Side-chain swaps in an antibody Fv against the pyocin-S1 immunity protein

The target was the pyocin-S1 immunity protein of Pseudomonas aeruginosa: MKSKISEYTEKEFLEFVEDIYTNNKKKFPTEESHIQAVLEFKKLTEHPSGSDLLYYPNENREDSPAGVVKEVKEWRASKGLPGFKAG

The starting Fv, numbered sequentially along each chain, was: VH: QVQLQQSGPRLVRPSQTLSLTCAISGDSVSSKRSRWSWIRQSPSRGLEWLGRTYSRSRWYNDYAVSVKSRITVNPDTSRNQFTLQLNSVTPEDTALYYCARKSAGLGLGVLDYWGQGTLVTVSS VL: QSALTQPASVSGSPGQSITISCTGTSSDVGRLYLVSWYQQHPDKAPKVLLYDDSKRPSGVSSRFSGSKSGNTASLTISGLQAEDQADYHCSSLLRLTSLVFGGGTKLTVL

The predicted pose of the binder on its target:
């Protein structure tokens, strides 16, 4: 299991967010694993809004996995934090 | 400055429908940043989350398994309210009923504003 | 039977510290997630004291602190005051969409 967001390509992270949005049962077979995925999202992004990015998106952006990933990418860049892995 | 105002106490007969209303001020029932729940409290079971309604891409409902077959929670956008209907009540449904808000900014597991409570007695 | 177990009562004297526990079961709640604590005075609705295991909302005294280890969460009240006499409830996520509560703890300040 990857422990830092810089270990993900943007595509891999988008897939992770898509799996959370859809509650992909192959990836998250239990309710606990789905909760743990949301907590992992908070840890990986380090974003101050945490899980709000997933469940309470700001009205000024798309309510979608792509919108989430874009907000995370832009926020981390604005703070000088490592971005996604190339690739 | 959010306030949740509930209807007064109710006496309900077994097998009938319990109906409660929660009026909202300082927020909108249709706010995409809020979730609207009903909770009840009894001496034997303590606090028990029953269900919720909220607006996002559409209106959604989530219900506790224990009451899922009997519960409906509906928004009323014209009156800025939401309601609880609990069908086929028994004396075990006697409780103090609360409405409450879950809001963005305080995490997924918190109810930050509560109504005053409505005591509902189910008896013959 | 609550999904989360709390002691029915605890007591303490003014100025002391007390701790209230909240424990999940392995059959229904394997671990506690995003624990919240609520204070409820007689004839009043619950008021949130802590969320996300240990965070305090604005306006809540730093005398209230929270921790979690495994399937047990703890609320600690330091510098106990008469107005702390109340019922205390814990909650955890059951699903991303639903909550479970503990049975509640009555705190008496002697």

All structures and binding effects described here were predicted by computation, not measured.

The first variant combined heavy L108V with light Y33H. The leucine had rested against target S51 and Y55, while the tyrosine had lain along target E32, I35, Q36 and L39, hydrogen bonding to Q36. The substitutions reduced predicted affinity. Valine only grazed S51, and histidine hydrogen bonded to E32 but gave up Q36. Both smaller side chains probably covered the target less well, though their effects could not be separated.

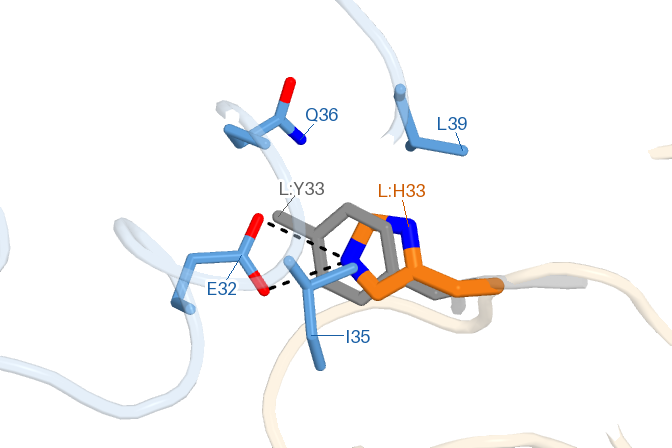
Light Y33H, with the old side chain gray, the new one orange, and target E32, I35, Q36 and L39 blue. Each close-up shows one of several predicted models, with close polar atoms joined by dashes; the text counts only contacts that most of the models share.

Light Y33G, again made on the starting design, removed that same tyrosine from its patch of target helix. With this swap, the Fv was expected to bind less tightly. Glycine kept only a glancing contact with target I35, which suggested that the ring's broad packing and its hydrogen bond had been useful.

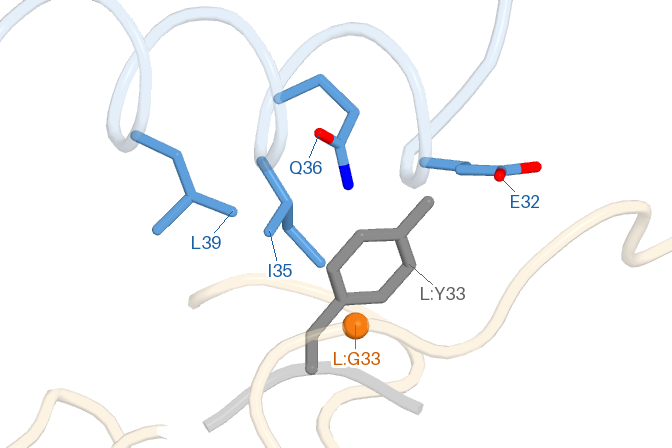
Light Y33G beside target E32, I35, Q36 and L39.

Heavy R33T and heavy A104Y changed two neighbors of target Y56: the arginine had hydrogen bonded to its backbone, and the alanine had packed against the residue. Set against the starting design, this variant was a far weaker predicted binder. It could not be placed reliably on the target, so there were no new contacts to interpret. A lost hydrogen bond or crowding by the added ring could have been responsible.

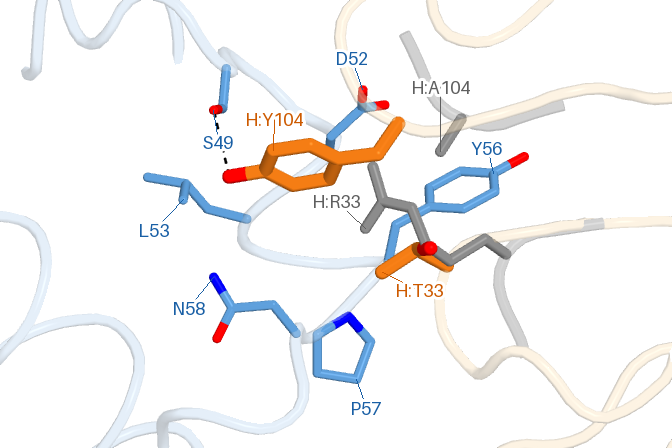
Heavy A104Y and R33T with nearby target residues, including D52, Y56, P57 and N58.

Next came heavy K102M with light L34F. The lysine had only brushed target Y56, and the leucine had sat against target L39. The pair boosted modelled affinity and became the best design so far. Methionine stayed at the margin of Y56, whereas phenylalanine reached target K42 as well as L39, and light L96 picked up target Y55. Fuller packing by the ring was a plausible reason, but neither swap was tested alone.

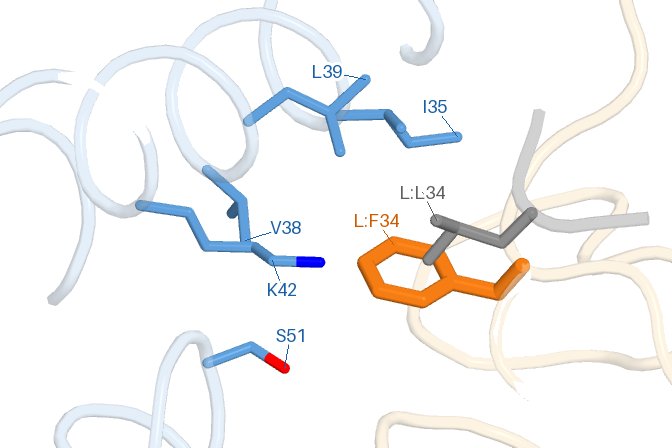
Light L34F among target I35, V38, L39, K42 and S51.

On that background, heavy A104P replaced the alanine lying against target Y56. The computed outcome for engagement of the target was a large loss. Proline still met Y56, but packing fell away elsewhere: heavy L108 lost target S51, light F34 lost target K42, and light L96 lost target Y55. Proline's constrained backbone may have reshaped CDR-H3 and shifted how both chains sat.

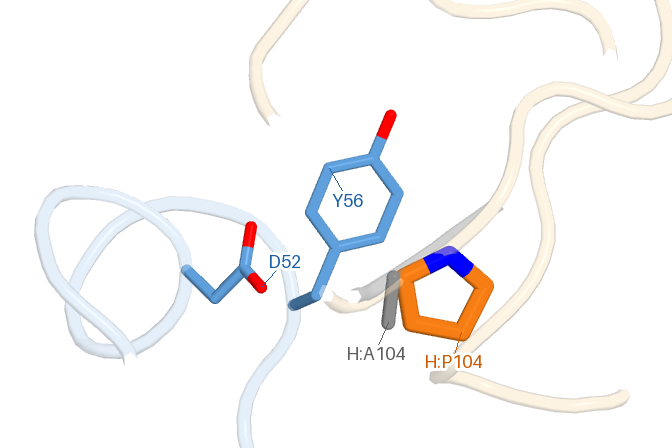
Heavy A104P next to target D52 and Y56.

Another variant carried heavy M102K, heavy L111F and light L94A. The methionine had skimmed target Y56, light L94 had skimmed target I35, and heavy L111 had made no lasting contact. Basically, the trio pushed predicted binding downward. The new residues touched the target little or not at all, but light Y33 lost its hold on target E32, and light D28 came near that like-charged glutamate. The cost was probably indirect and could not be assigned to one swap.

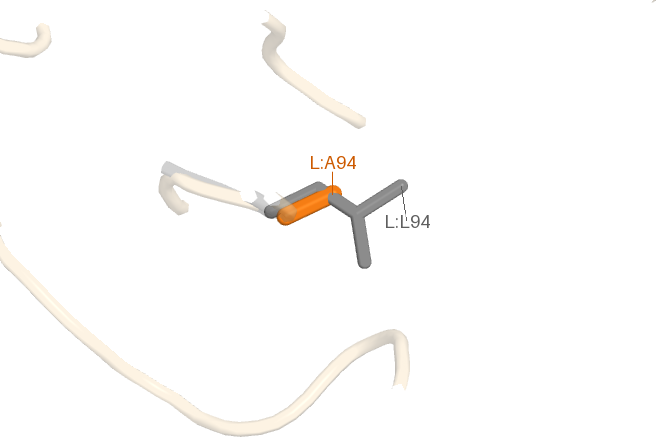
Light L94A, with no target residue near enough to be drawn.

Light R95S shortened an arginine that leaned on target E31. The two had formed a salt bridge in the starting design, but not in the best design so far. The substitution enhanced predicted affinity and was carried forward. Serine still packed against E31 and nothing changed elsewhere, so the contacts did not explain the gain. Perhaps a small polar residue was easier to accommodate than a long, flexible, charged one.

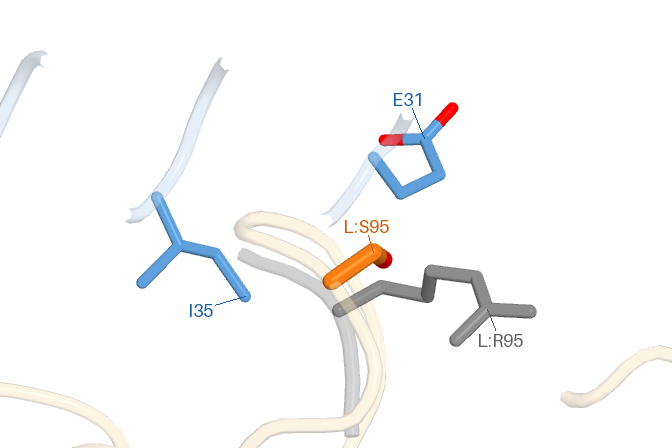
Light R95S near target E31 and I35.

Heavy G107N added a side chain where glycine had passed lightly over target S51, D52 and Y56. With asparagine there, the Fv was expected to bind less tightly. The new residue did hydrogen bond to S51, but that may not have repaid the cost of stripping water from an amide or losing glycine's backbone freedom.

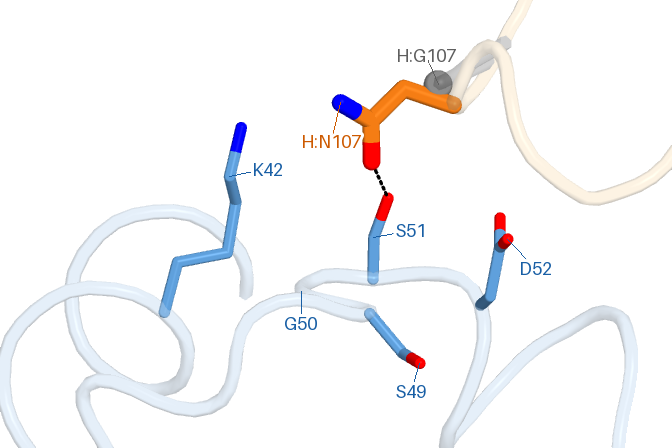
Heavy G107N with target K42, S49, G50, S51 and D52.

Heavy S103M changed a serine at the fringe of target Y56. Compared with the best design so far, the variant was modelled as a roughly equivalent binder, and it was not kept. Methionine made no more of Y56 than serine had. A salt bridge formed between heavy R33 and target D52 while the one between light D52 and target K42 disappeared, possibly an even trade.

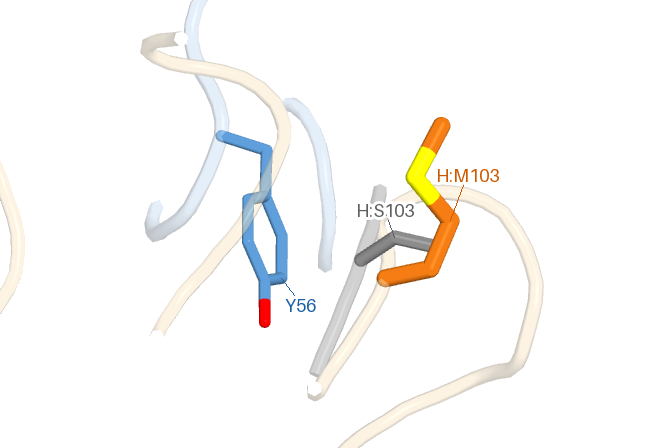
Heavy S103M beside target Y56.

Heavy L108N, light F34V and light L96F were then tried together. Heavy L108 had covered target S51 and Y55, light F34 had covered target I35 and L39, and light L96 had nestled among target H34, I35, V38 and Y55. The mutations severely compromised predicted affinity. Asparagine exchanged the packing for a hydrogen bond to S51, valine scarcely reached target L39 and K42, and the new phenylalanine missed H34. Light Y33 also lost its hydrogen bonds to target E32 and Q36. Disturbing several hydrophobic contacts at once was the likely cause.

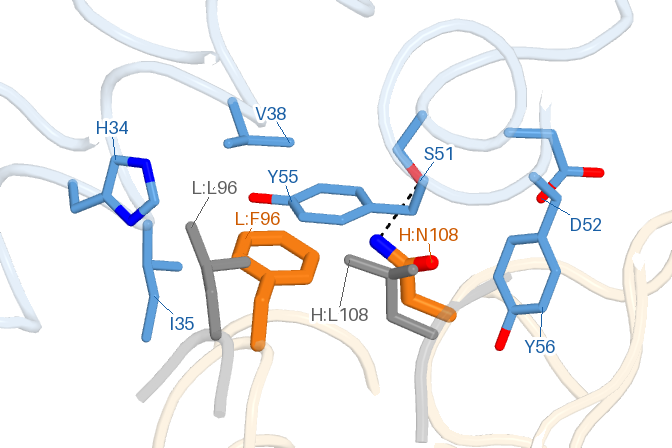
Light L96F and heavy L108N with target residues including H34, I35, V38, S51 and Y55.

The next variant joined heavy R56K, light S95R and light L96I. Heavy R56 had hydrogen bonded to the backbone of target L54, lain against target Y55 and P57, and formed a salt bridge with target D63. The serine had touched target E31, and the leucine target H34, I35, V38 and Y55. The predicted result for binding was a large loss. Both light positions kept their partners. Lysine held D63 and bonded to the Y55 backbone instead of L54, but lacked arginine's packing, and the bridge from light D52 to target K42 broke. Losing the flat guanidinium group may have mattered, although the variant also undid the favorable serine swap.

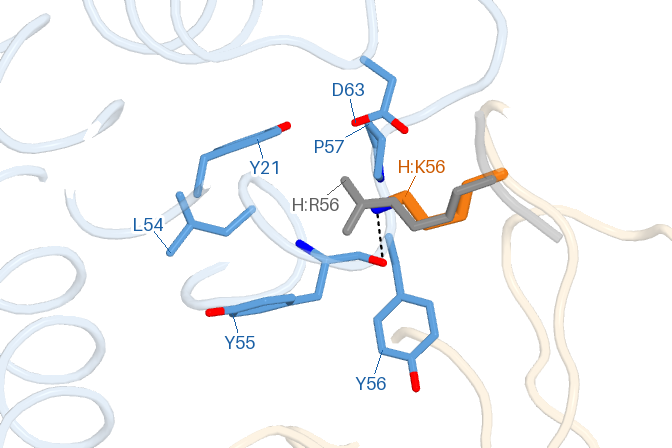
Heavy R56K among target Y21, L54, Y55, Y56, P57 and D63.

Light L96I appeared again, now with heavy S103I and light R31S. The leucine had occupied the same patch, the serine had bordered target Y56, and the arginine had brushed target E32 and Q36. In essence, the swaps nudged computed binding slightly upward, making this the best design so far. Light I96 kept all of leucine's partners, heavy I103 remained marginal, and light S31 grazed only E32. The contacts offered no clear reason for the small gain, but isoleucine at light 96 seemed at least tolerable.

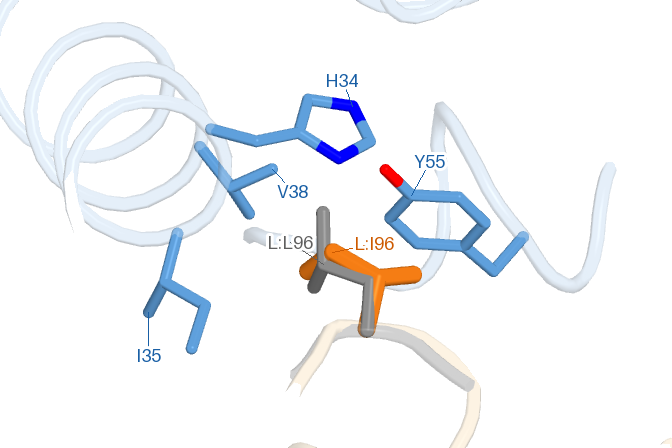
Light L96I against target H34, I35, V38 and Y55.

Light F34L and light S95R restored two starting residues, where phenylalanine had contacted target I35 and L39 and serine had contacted target E31. The substitutions lowered predicted affinity. Leucine reached only L39, while arginine regained its salt bridge with E31, and a few contacts formed elsewhere. The result fitted the earlier hints of a preference for a ring at light 34 and a small residue at light 95, and showed that an added salt bridge did not guarantee a better prediction.

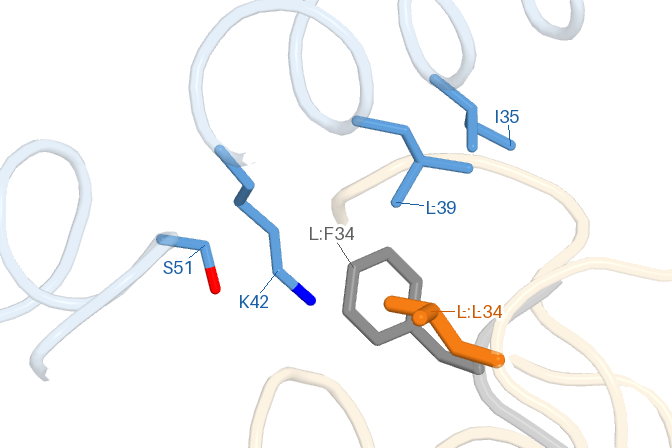
Light F34L near target I35, L39, K42 and S51.

Heavy R35I was paired with light G30N. The arginine had hydrogen bonded to the backbone of target Y55 and rested on target Y56, while the glycine had no consistent partner. With these swaps, the Fv was expected to bind about as tightly, and they were not retained. Isoleucine preserved the Y56 packing, and asparagine just reached target E32. Heavy R56 took over the Y55 backbone bond and gained target P57, giving up its Y55 packing and its bonds to target Y21 and L54. That rearrangement may have compensated.

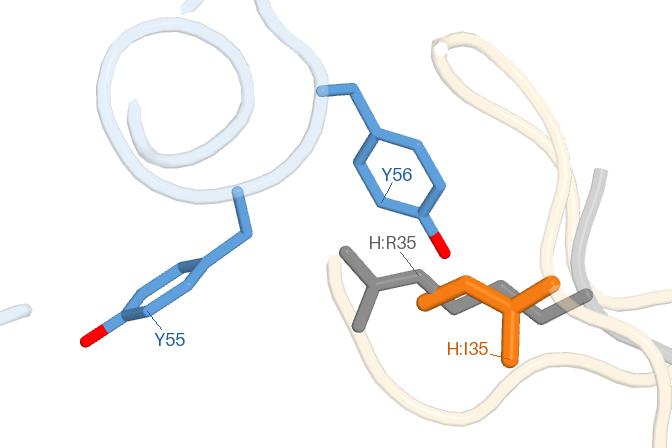
Heavy R35I beside target Y55 and Y56.

The best design overall carried heavy K102M and S103I with light R31S, L34F, R95S and L96I. It was predicted to bind far better than the start, through a confidently modelled interface.

Its sequence was: VH: QVQLQQSGPRLVRPSQTLSLTCAISGDSVSSKRSRWSWIRQSPSRGLEWLGRTYSRSRWYNDYAVSVKSRITVNPDTSRNQFTLQLNSVTPEDTALYYCARMIAGLGLGVLDYWGQGTLVTVSS VL: QSALTQPASVSGSPGQSITISCTGTSSDVGSLYFVSWYQQHPDKAPKVLLYDDSKRPSGVSSRFSGSKSGNTASLTISGLQAEDQADYHCSSLLSITSLVFGGGTKLTVL

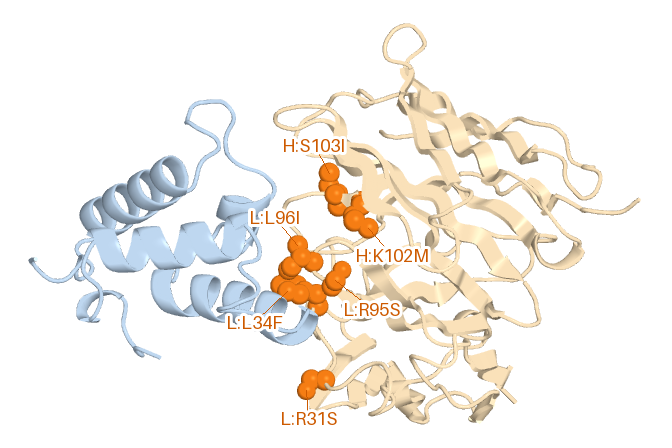
The whole final complex, with the target pale blue, the binder pale orange, and side chains that differ from the start as orange spheres.

Taken together, the predictions favored broad packing by the light chain along the target helix from E31 to K42. That meant tyrosine at light 33 for both packing and hydrogen bonds, probably an aromatic ring at light 34, and leucine or isoleucine at light 96 among target H34, I35, V38 and Y55. Serine was preferred to arginine at light 95, despite the neighboring target glutamate, while light D52 supplied an acidic partner for target K42.

On the heavy chain, the favored designs surrounded target Y55 and Y56 with alanine at 104, leucine at 108 and arginine at 56, which also bridged to target D63. They kept glycine at 107 and a backbone hydrogen bond from heavy G105 to target D52. Heavy 35 and 103 appeared more permissive. The predictions argued most directly against proline at heavy 104, asparagine at heavy 107 and removing the ring at light 33. With less certainty, because those swaps came in groups, they also disfavored bulk at heavy 104, lysine at heavy 56, and smaller or more polar residues at the hydrophobic contacts.